# Fitting a Nanobody to a Greasy Helix with Charged Edges

The target is a stretch of General secretion pathway protein M from *Pseudomonas*, part of the machinery that moves proteins across the bacterial outer membrane. The binder is a nanobody, numbered sequentially along its chain.

Target sequence: MRYLQEHAPQVRALQGKPQISIDSAALQGLITGSAAGQSLSIERLDNQSDGGLQVSLQPTDFARLLRWLISLVEQGVRVEEARLKRAEKGLVSTRLLLRNS

Starting binder sequence: QVQLQESGGGLVQAGGSLRLSCAASGTSGIILGMGWYRQAPGKEREFVATILSTGLALYADSVKGRFTISRDNAKNTVYLQMNSLKPEDTAVYYCAVHVRYSSGSGPLYDYWGQGTQVTVSS

Structure prediction before any mutation:
């Protein structure tokens, strides 16, 4: 028993070791699943080394984008950067930098 | 039924500032977003900024750092503070509000103002 107590700091260090990777995978899963549920087409996903997720969407209607963004923020996703530009036929071209908060 | 009252446009020299406001009335729905689009002569209408009911502000890349959007929920009014204005910001600015009438994930309805001219001279 005493031997296990002396190794408790190592267990905590191991629990922290893959946290950025786990957080990135969880964020990516949330983004891909929720985008599909809102009929948004993801053009590109890029994991950042600091745990952020860069997301590019194919052009979509702004109301659909807005609904999706509102749902993400309500689930604790932070939008650190958003680049929104009008595309053809009134659609919106979007690039986002997202992070768990 | 939704009525939008825009104000604050005008003529200003480059480097100057203007503040736009837009007050929404006549809606029984929930305003989920309020903001502005702009249209310059010969160009498509483009997104400028919106502020969501959650407090999240979104900006077009071309105005980020120079424009600040805010809202007064008690008055259903959104403000756009435009600083460091450039001639490229010359456009008609349209207020837009996004409303949901049903609870949950119902559709959003968009309402547009008549537009206010912003002219930035060099």

The site poses a mixed chemical problem. One helix of the target offers nonpolar side chains, F62, L66, I70 and V73, with the positive R67 among them. Beside it, strands present V79 and L84 alongside the positive R83 and R86. A binder must cover the greasy surface and also answer the charges.

In the starting design, L32, L52, T54, L56 and H98 lie against the helix and V79, while Y37 and F47 cover F62. Binder residues E44 and D61 form salt bridges with target R86 and R83. Structures and rankings alike come from computation, not from the laboratory, so nothing below is an experimental finding about binding.

## Step 1: L58T and L108I

Two replacements are made together: L to T at position 58 in CDR2, and L to I at position 108 in CDR3. In the starting design, L58 lightly touches target L69 and A82, and L108 rests on R67.

The pair is predicted to be strongly deleterious, and the starting design remains the working design. The model no longer settles on a reliable arrangement, so no new contacts can be read. Threonine offers less nonpolar surface than leucine, which may hurt at 58, but the two effects cannot be separated.

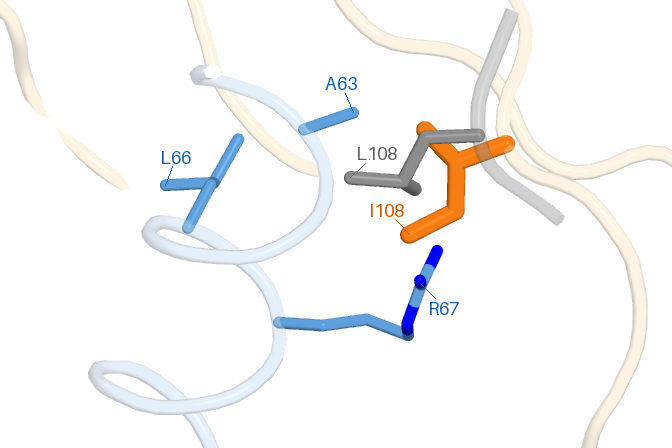
L58T and L108I: the close-up shows position 108 near target A63, L66 and R67, with the old side chain gray, the new one orange and the target blue, the variant being laid onto the earlier pose. Only one of the repeated predictions is pictured each time, with dashes for its possible hydrogen bonds; the text goes by what most predictions agree on, which may be fewer bonds.

## Step 2: G33A

Position 33 lies in CDR1. Its glycine has no side chain and makes no steady contact with the target. The replacement is G to A.

This single change is predicted to stabilize the complex by a large margin, and it enters the working design. A33 now rests on target L66, and the binder's T50 gains contact with the same leucine. A likely reason is that the added methyl group supplies nonpolar surface facing a nonpolar residue.

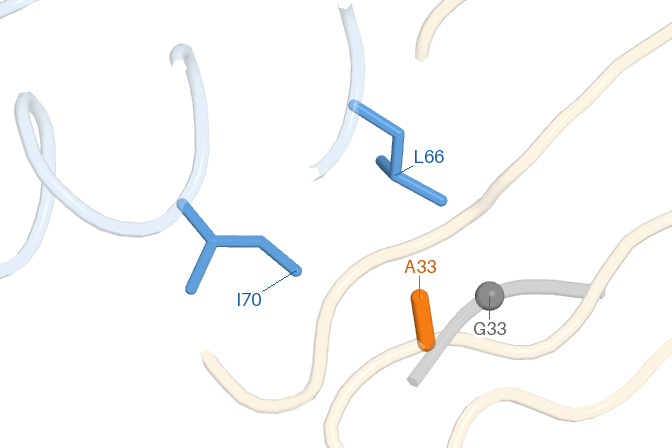
G33A, beside target L66 and I70.

## Step 3: L32W and Y59K

In CDR1, L32 packs against target I70; in CDR2, Y59 lightly touches L84. The replacements are L to W at position 32 and Y to K at position 59.

The variant is inferior by the score, clearly though not drastically, and is set aside. W32 still covers I70 and reaches E74, while K59 keeps a light touch on L84. Elsewhere, T54 loses V73, and the backbone of L108 loses its hydrogen bond to R67. The bulk of tryptophan may disturb these neighbors, though K59 could contribute.

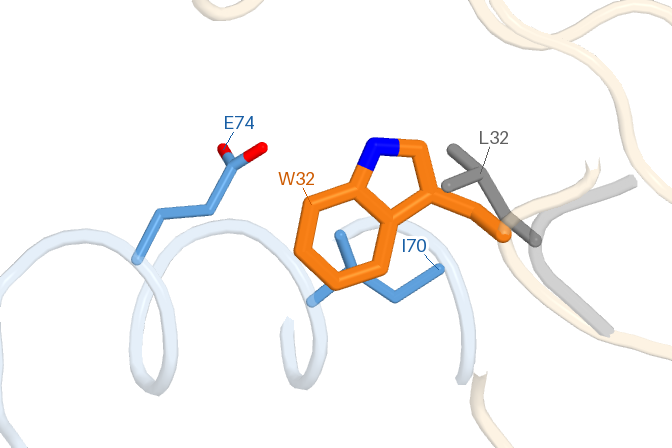
L32W, beside target I70 and E74.

## Step 4: L52P and L58F

Both positions are in CDR2. L52 packs on target I70 and L58 on L69. The replacements are L to P at position 52 and L to F at position 58.

The pair ranks far lower than the working design, which stays unchanged. The binder is modelled in a different place: P52 meets the target's G29, and F58 meets its L30, G33 and S34. Proline restricts the backbone and phenylalanine adds bulk; either might disfavor the original arrangement.

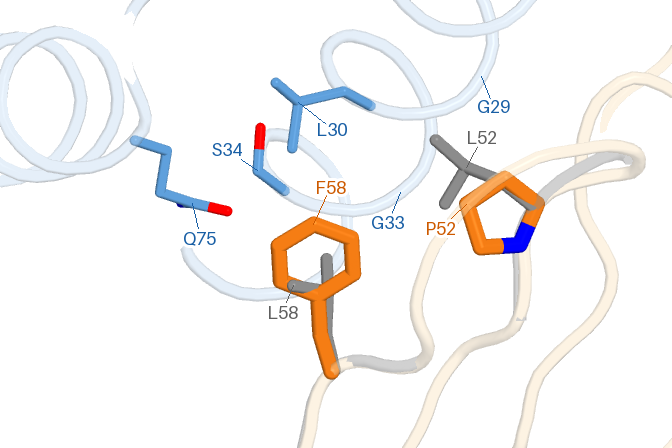
L52P and L58F, beside target G29, L30, G33, S34 and Q75, with the old binder laid onto the new pose.

## Step 5: H98V and D110E

Two CDR3 residues change: H to V at position 98 and D to E at position 110. H98 packs on target L66, and D110 forms a salt bridge with R67.

Together they are predicted to be beneficial, and both are carried forward. V98 now packs on I70, while E110 gives up the salt bridge for slight contact with A63. The gain therefore comes despite a lost charge pair. Perhaps a smaller side chain fits better at 98, but this step alone cannot assign the credit.

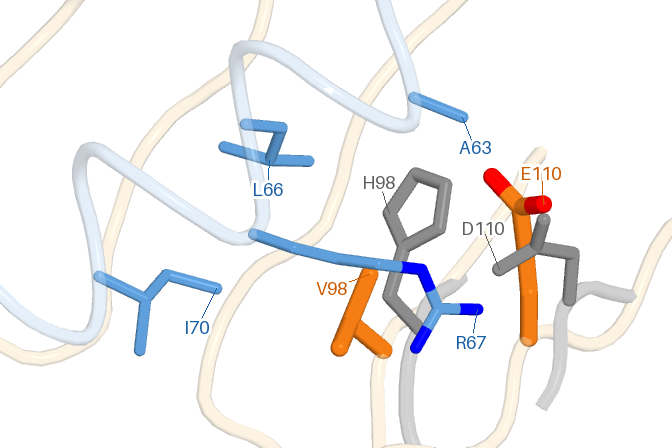
H98V and D110E, beside target A63, L66, R67 and I70.

## Step 6: E110D

Here E returns to D at position 110, with V98 kept. The glutamate only grazes A63.

The replacement is predicted to be neutral, and the working design keeps E110. D110 recovers its salt bridge with R67, yet the ranking hardly moves. The comparison is useful: with V98 present, either acid serves about equally well, so the gain in the previous step appears to belong mainly to H98V.

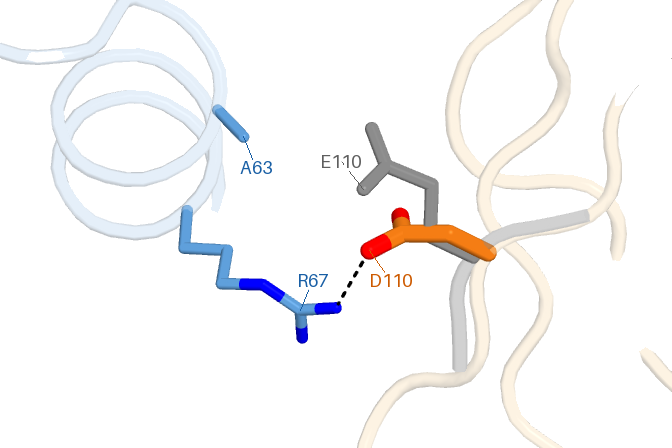
E110D, beside target A63 and R67.

## Step 7: V98T and Y109S

In CDR3, V98 packs on target I70, while Y109 has no steady contact. The replacements are V to T at position 98 and Y to S at position 109.

The new pair ranks clearly higher and becomes part of the working design. T98 touches L66 and I70 only lightly, and S109 still makes no steady contact, but the binder's F47 gains packing on target V92. The contacts at the changed positions do not explain the improvement, and the two replacements share the credit.

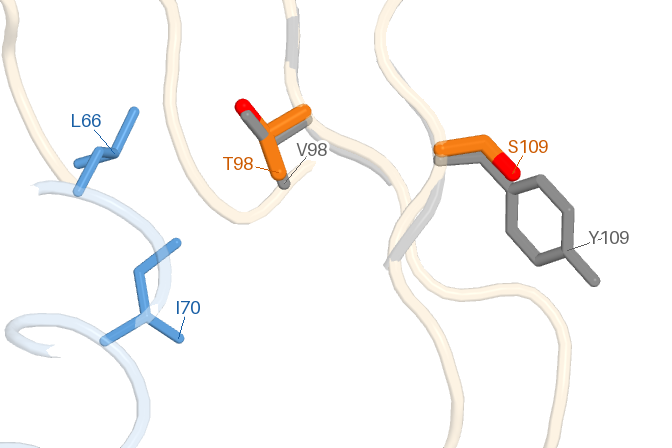
V98T and Y109S, beside target L66 and I70.

## Step 8: L32T and T98W

The replacements are L to T at position 32, where leucine packs on I70, and T to W at position 98, where threonine lightly touches L66 and I70.

This combination is predicted to destabilize the complex severely, so it is not kept. T32 retains only a faint contact with I70. W98 packs on L66, and L58 gains L69, but F47 loses V92. More packing at 98 does not compensate; lost nonpolar surface at 32 is one plausible cause.

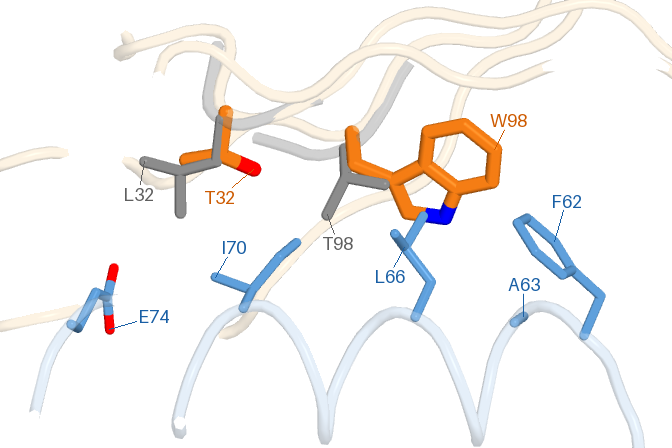
L32T and T98W, beside target F62, A63, L66, I70 and E74.

## Step 9: A33I and Y59G

A33 packs on L66, and Y59 lightly touches L84. The replacements are A to I at position 33 and Y to G at position 59.

By the score the variant is far inferior, and the working design stands. No dependable pose emerges. Isoleucine may be too bulky for the space beside L66, although the loss of the tyrosine side chain could also matter.

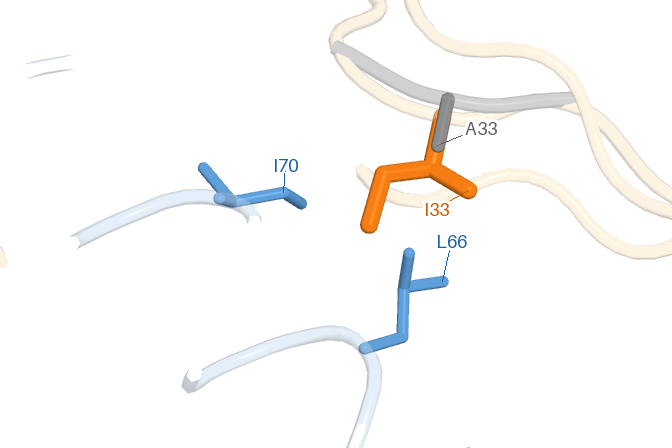
A33I, beside target L66 and I70, laid onto the earlier pose.

## Step 10: R100S

R100, in CDR3, forms a salt bridge with target E74. The sole replacement is R to S.

It is predicted to be highly deleterious and is dropped. The model loses confidence in the binding arrangement altogether. Serine is short and uncharged, so it cannot pair with E74, which probably accounts for much of the fall.

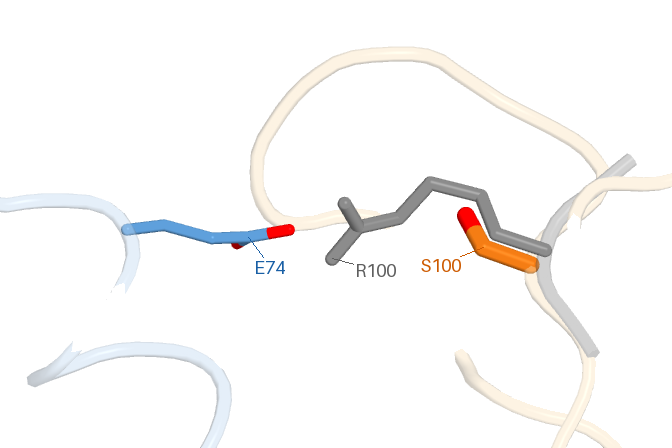
R100S, beside target E74, laid onto the earlier pose.

## Step 11: A33W and L108T

The replacements are A to W at position 33, against L66, and L to T at position 108, against R67.

The pair ranks far below the working design, which is retained. Again there is no trustworthy pose to interpret. Tryptophan's size is a likely problem at 33, but L108T also removes nonpolar surface, so blame stays shared.

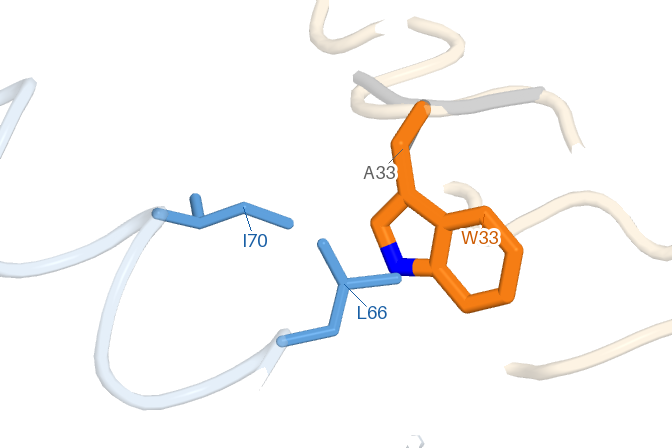
A33W, beside target L66 and I70, laid onto the earlier pose.

## Step 12: R100K

R becomes K at position 100, preserving the positive charge that faces E74.

Even so, the replacement is predicted to destabilize the complex, though less than serine does, and R100 stays. K100 still forms the salt bridge with E74. The listed contacts therefore do not explain the drop; charge matters here, but it is evidently not the whole story.

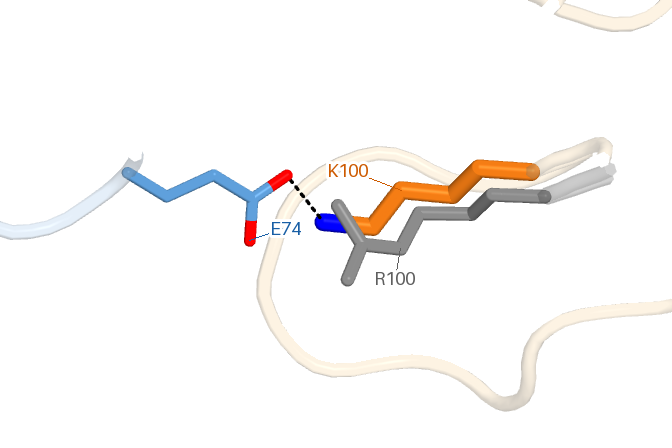
R100K, beside target E74.

## Step 13: A33L and Y59W

The replacements are A to L at position 33, beside L66, and Y to W at position 59, near L84.

The result is much inferior by the score, and neither change is adopted. The predicted arrangement is unreliable. Leucine is nonpolar like alanine but larger, so size is the more likely obstacle at 33, with W59 a possible contributor.

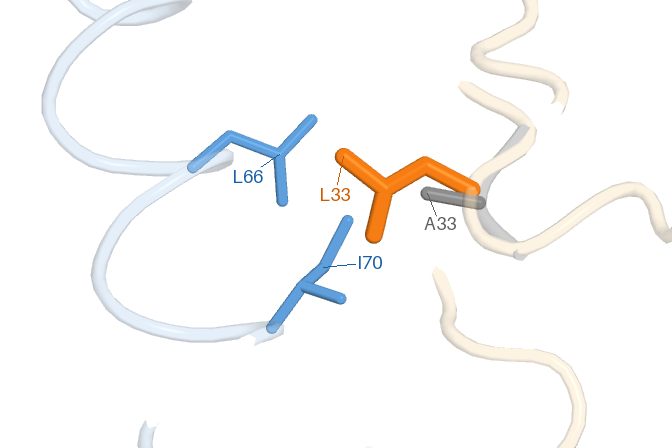
A33L, beside target L66 and I70, laid onto the earlier pose.

## Step 14: A33F and L58A

The replacements are A to F at position 33, which packs on L66, and L to A at position 58, which now packs on F62.

Together they are predicted to be strongly deleterious, leaving the working design as it was. No clear pose survives. Phenylalanine adds bulk at 33 while alanine removes nonpolar surface at 58, and either could be responsible.

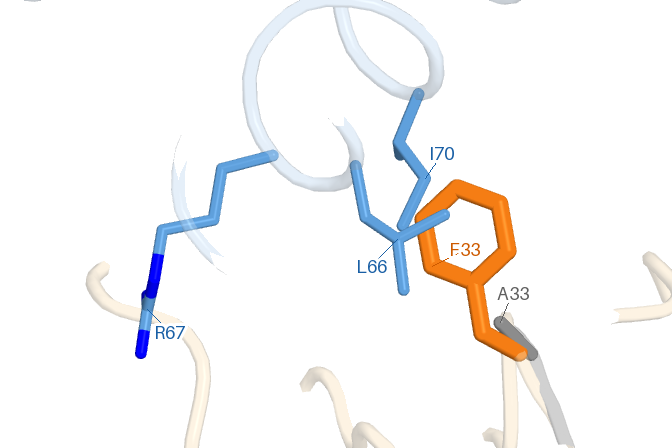
A33F, beside target L66, R67 and I70, laid onto the earlier pose.

## Step 15: L56V and T98S

In CDR2, L56 packs on target V79; in CDR3, T98 lightly touches L66 and I70. The replacements are L to V at position 56 and T to S at position 98.

The variant ranks far lower and is discarded. V56 shifts to V73, S98 keeps only a light touch on L66, and F47 loses V92. Both new side chains are smaller, which may leave the nonpolar surface less well covered.

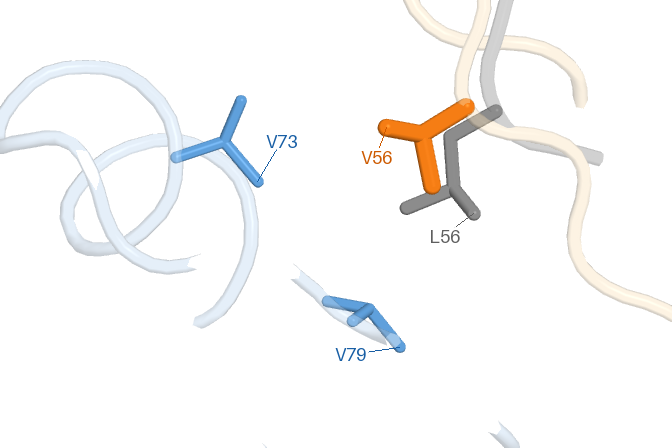
L56V, beside target V73 and V79.

## Step 16: I30T and E110D

I30, in CDR1, has no steady target contact; E110 lightly touches A63 and R67. The replacements are I to T at position 30 and E to D at position 110.

The pair leaves the ranking essentially level, and the working design is not changed. T30 remains without steady contact, while D110 forms the salt bridge with R67. As before, that charge pair brings no visible advantage.

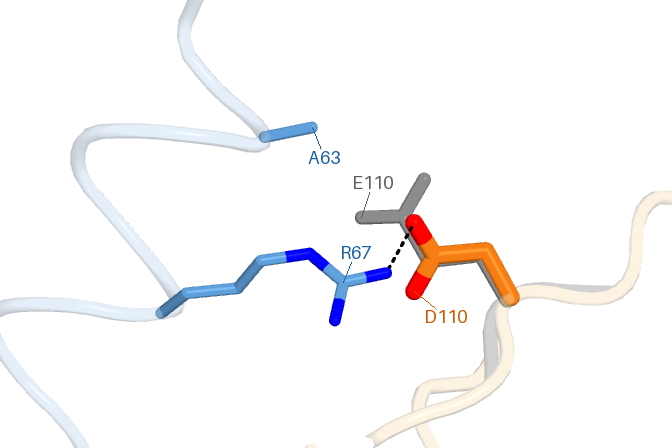
E110D, beside target A63 and R67.

## Step 17: Y59M and T98V

The replacements are Y to M at position 59, near L84, and T to V at position 98, near L66 and I70.

This variant is predicted to be deleterious, to a plain but not extreme degree, and is rejected. Both new residues keep the light contacts of the old ones, and L58 even gains packing on L69. The contacts give no reason for the decline.

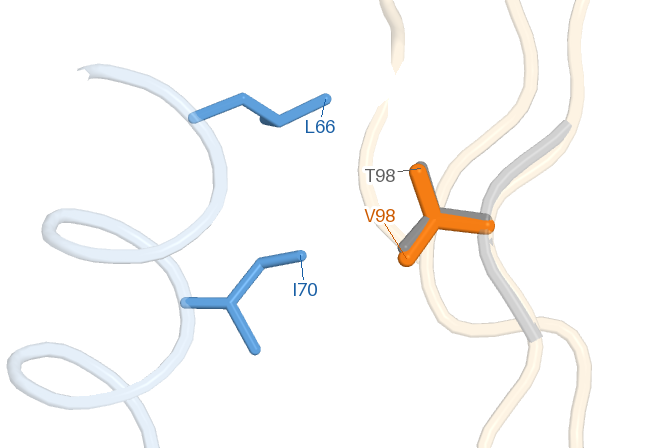
T98V, beside target L66 and I70.

## Step 18: L52R and Y59N

L52 packs on target L66 and I70, and Y59 lightly touches L84. The replacements are L to R at position 52 and Y to N at position 59.

The pair is predicted to destabilize the complex greatly, so the working design stands. The model finds no convincing pose. Placing a positive charge against two nonpolar residues is a probable cause, though Y59N is not excluded.

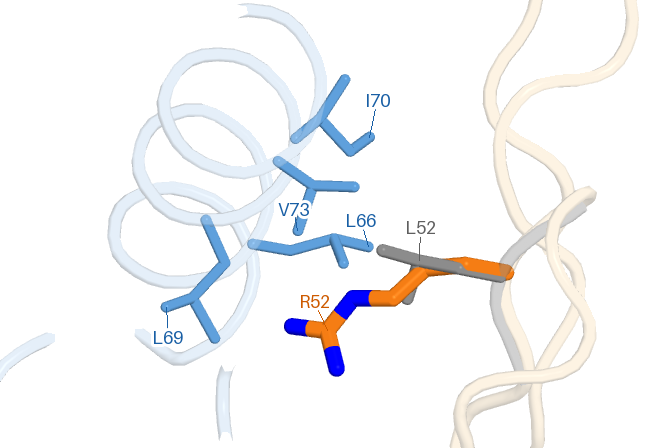
L52R, beside target L66, L69, I70 and V73, laid onto the earlier pose.

## The final design

The best-ranked design is the one reached at step 7. It carries G33A, H98T, Y109S and D110E relative to the start, and is predicted to be far superior to it.

Final binder sequence: QVQLQESGGGLVQAGGSLRLSCAASGTSGIILAMGWYRQAPGKEREFVATILSTGLALYADSVKGRFTISRDNAKNTVYLQMNSLKPEDTAVYYCAVTVRYSSGSGPLSEYWGQGTQVTVSS

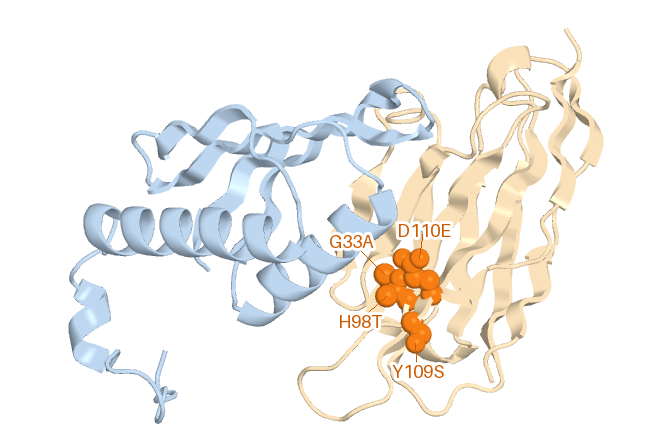
The whole final complex, with the target pale blue, the binder pale orange and the side chains that differ from the start shown as orange spheres.

## What this target wants from a binder

The predictions favor a nonpolar surface over the helix: L32 on I70, L52 on L66 and I70, L56 on V79, and L58 and the framework residues Y37 and F47 on F62. Polar, charged or differently shaped substitutes at the CDR leucines all rank lower, though most were tried in pairs.

Position 33 favors alanine. Glycine ranks far lower, and so does every larger residue tried, each alongside a second change. Position 98 favors a side chain of modest size: valine outranks histidine, and threonine is in the best design, while the variants with tryptophan, serine or a return to valine rank lower in combination with other changes.

Charge is best matched at the edges. R100 pairs with E74, and neither lysine nor serine replaces it well. D61 pairs with R83, and E46 with R86, though those acids were never varied. By contrast, a salt bridge from position 110 to R67 appears optional. What to avoid, on these predictions, is bulk at 33, charge at 52, and the loss of arginine at 100.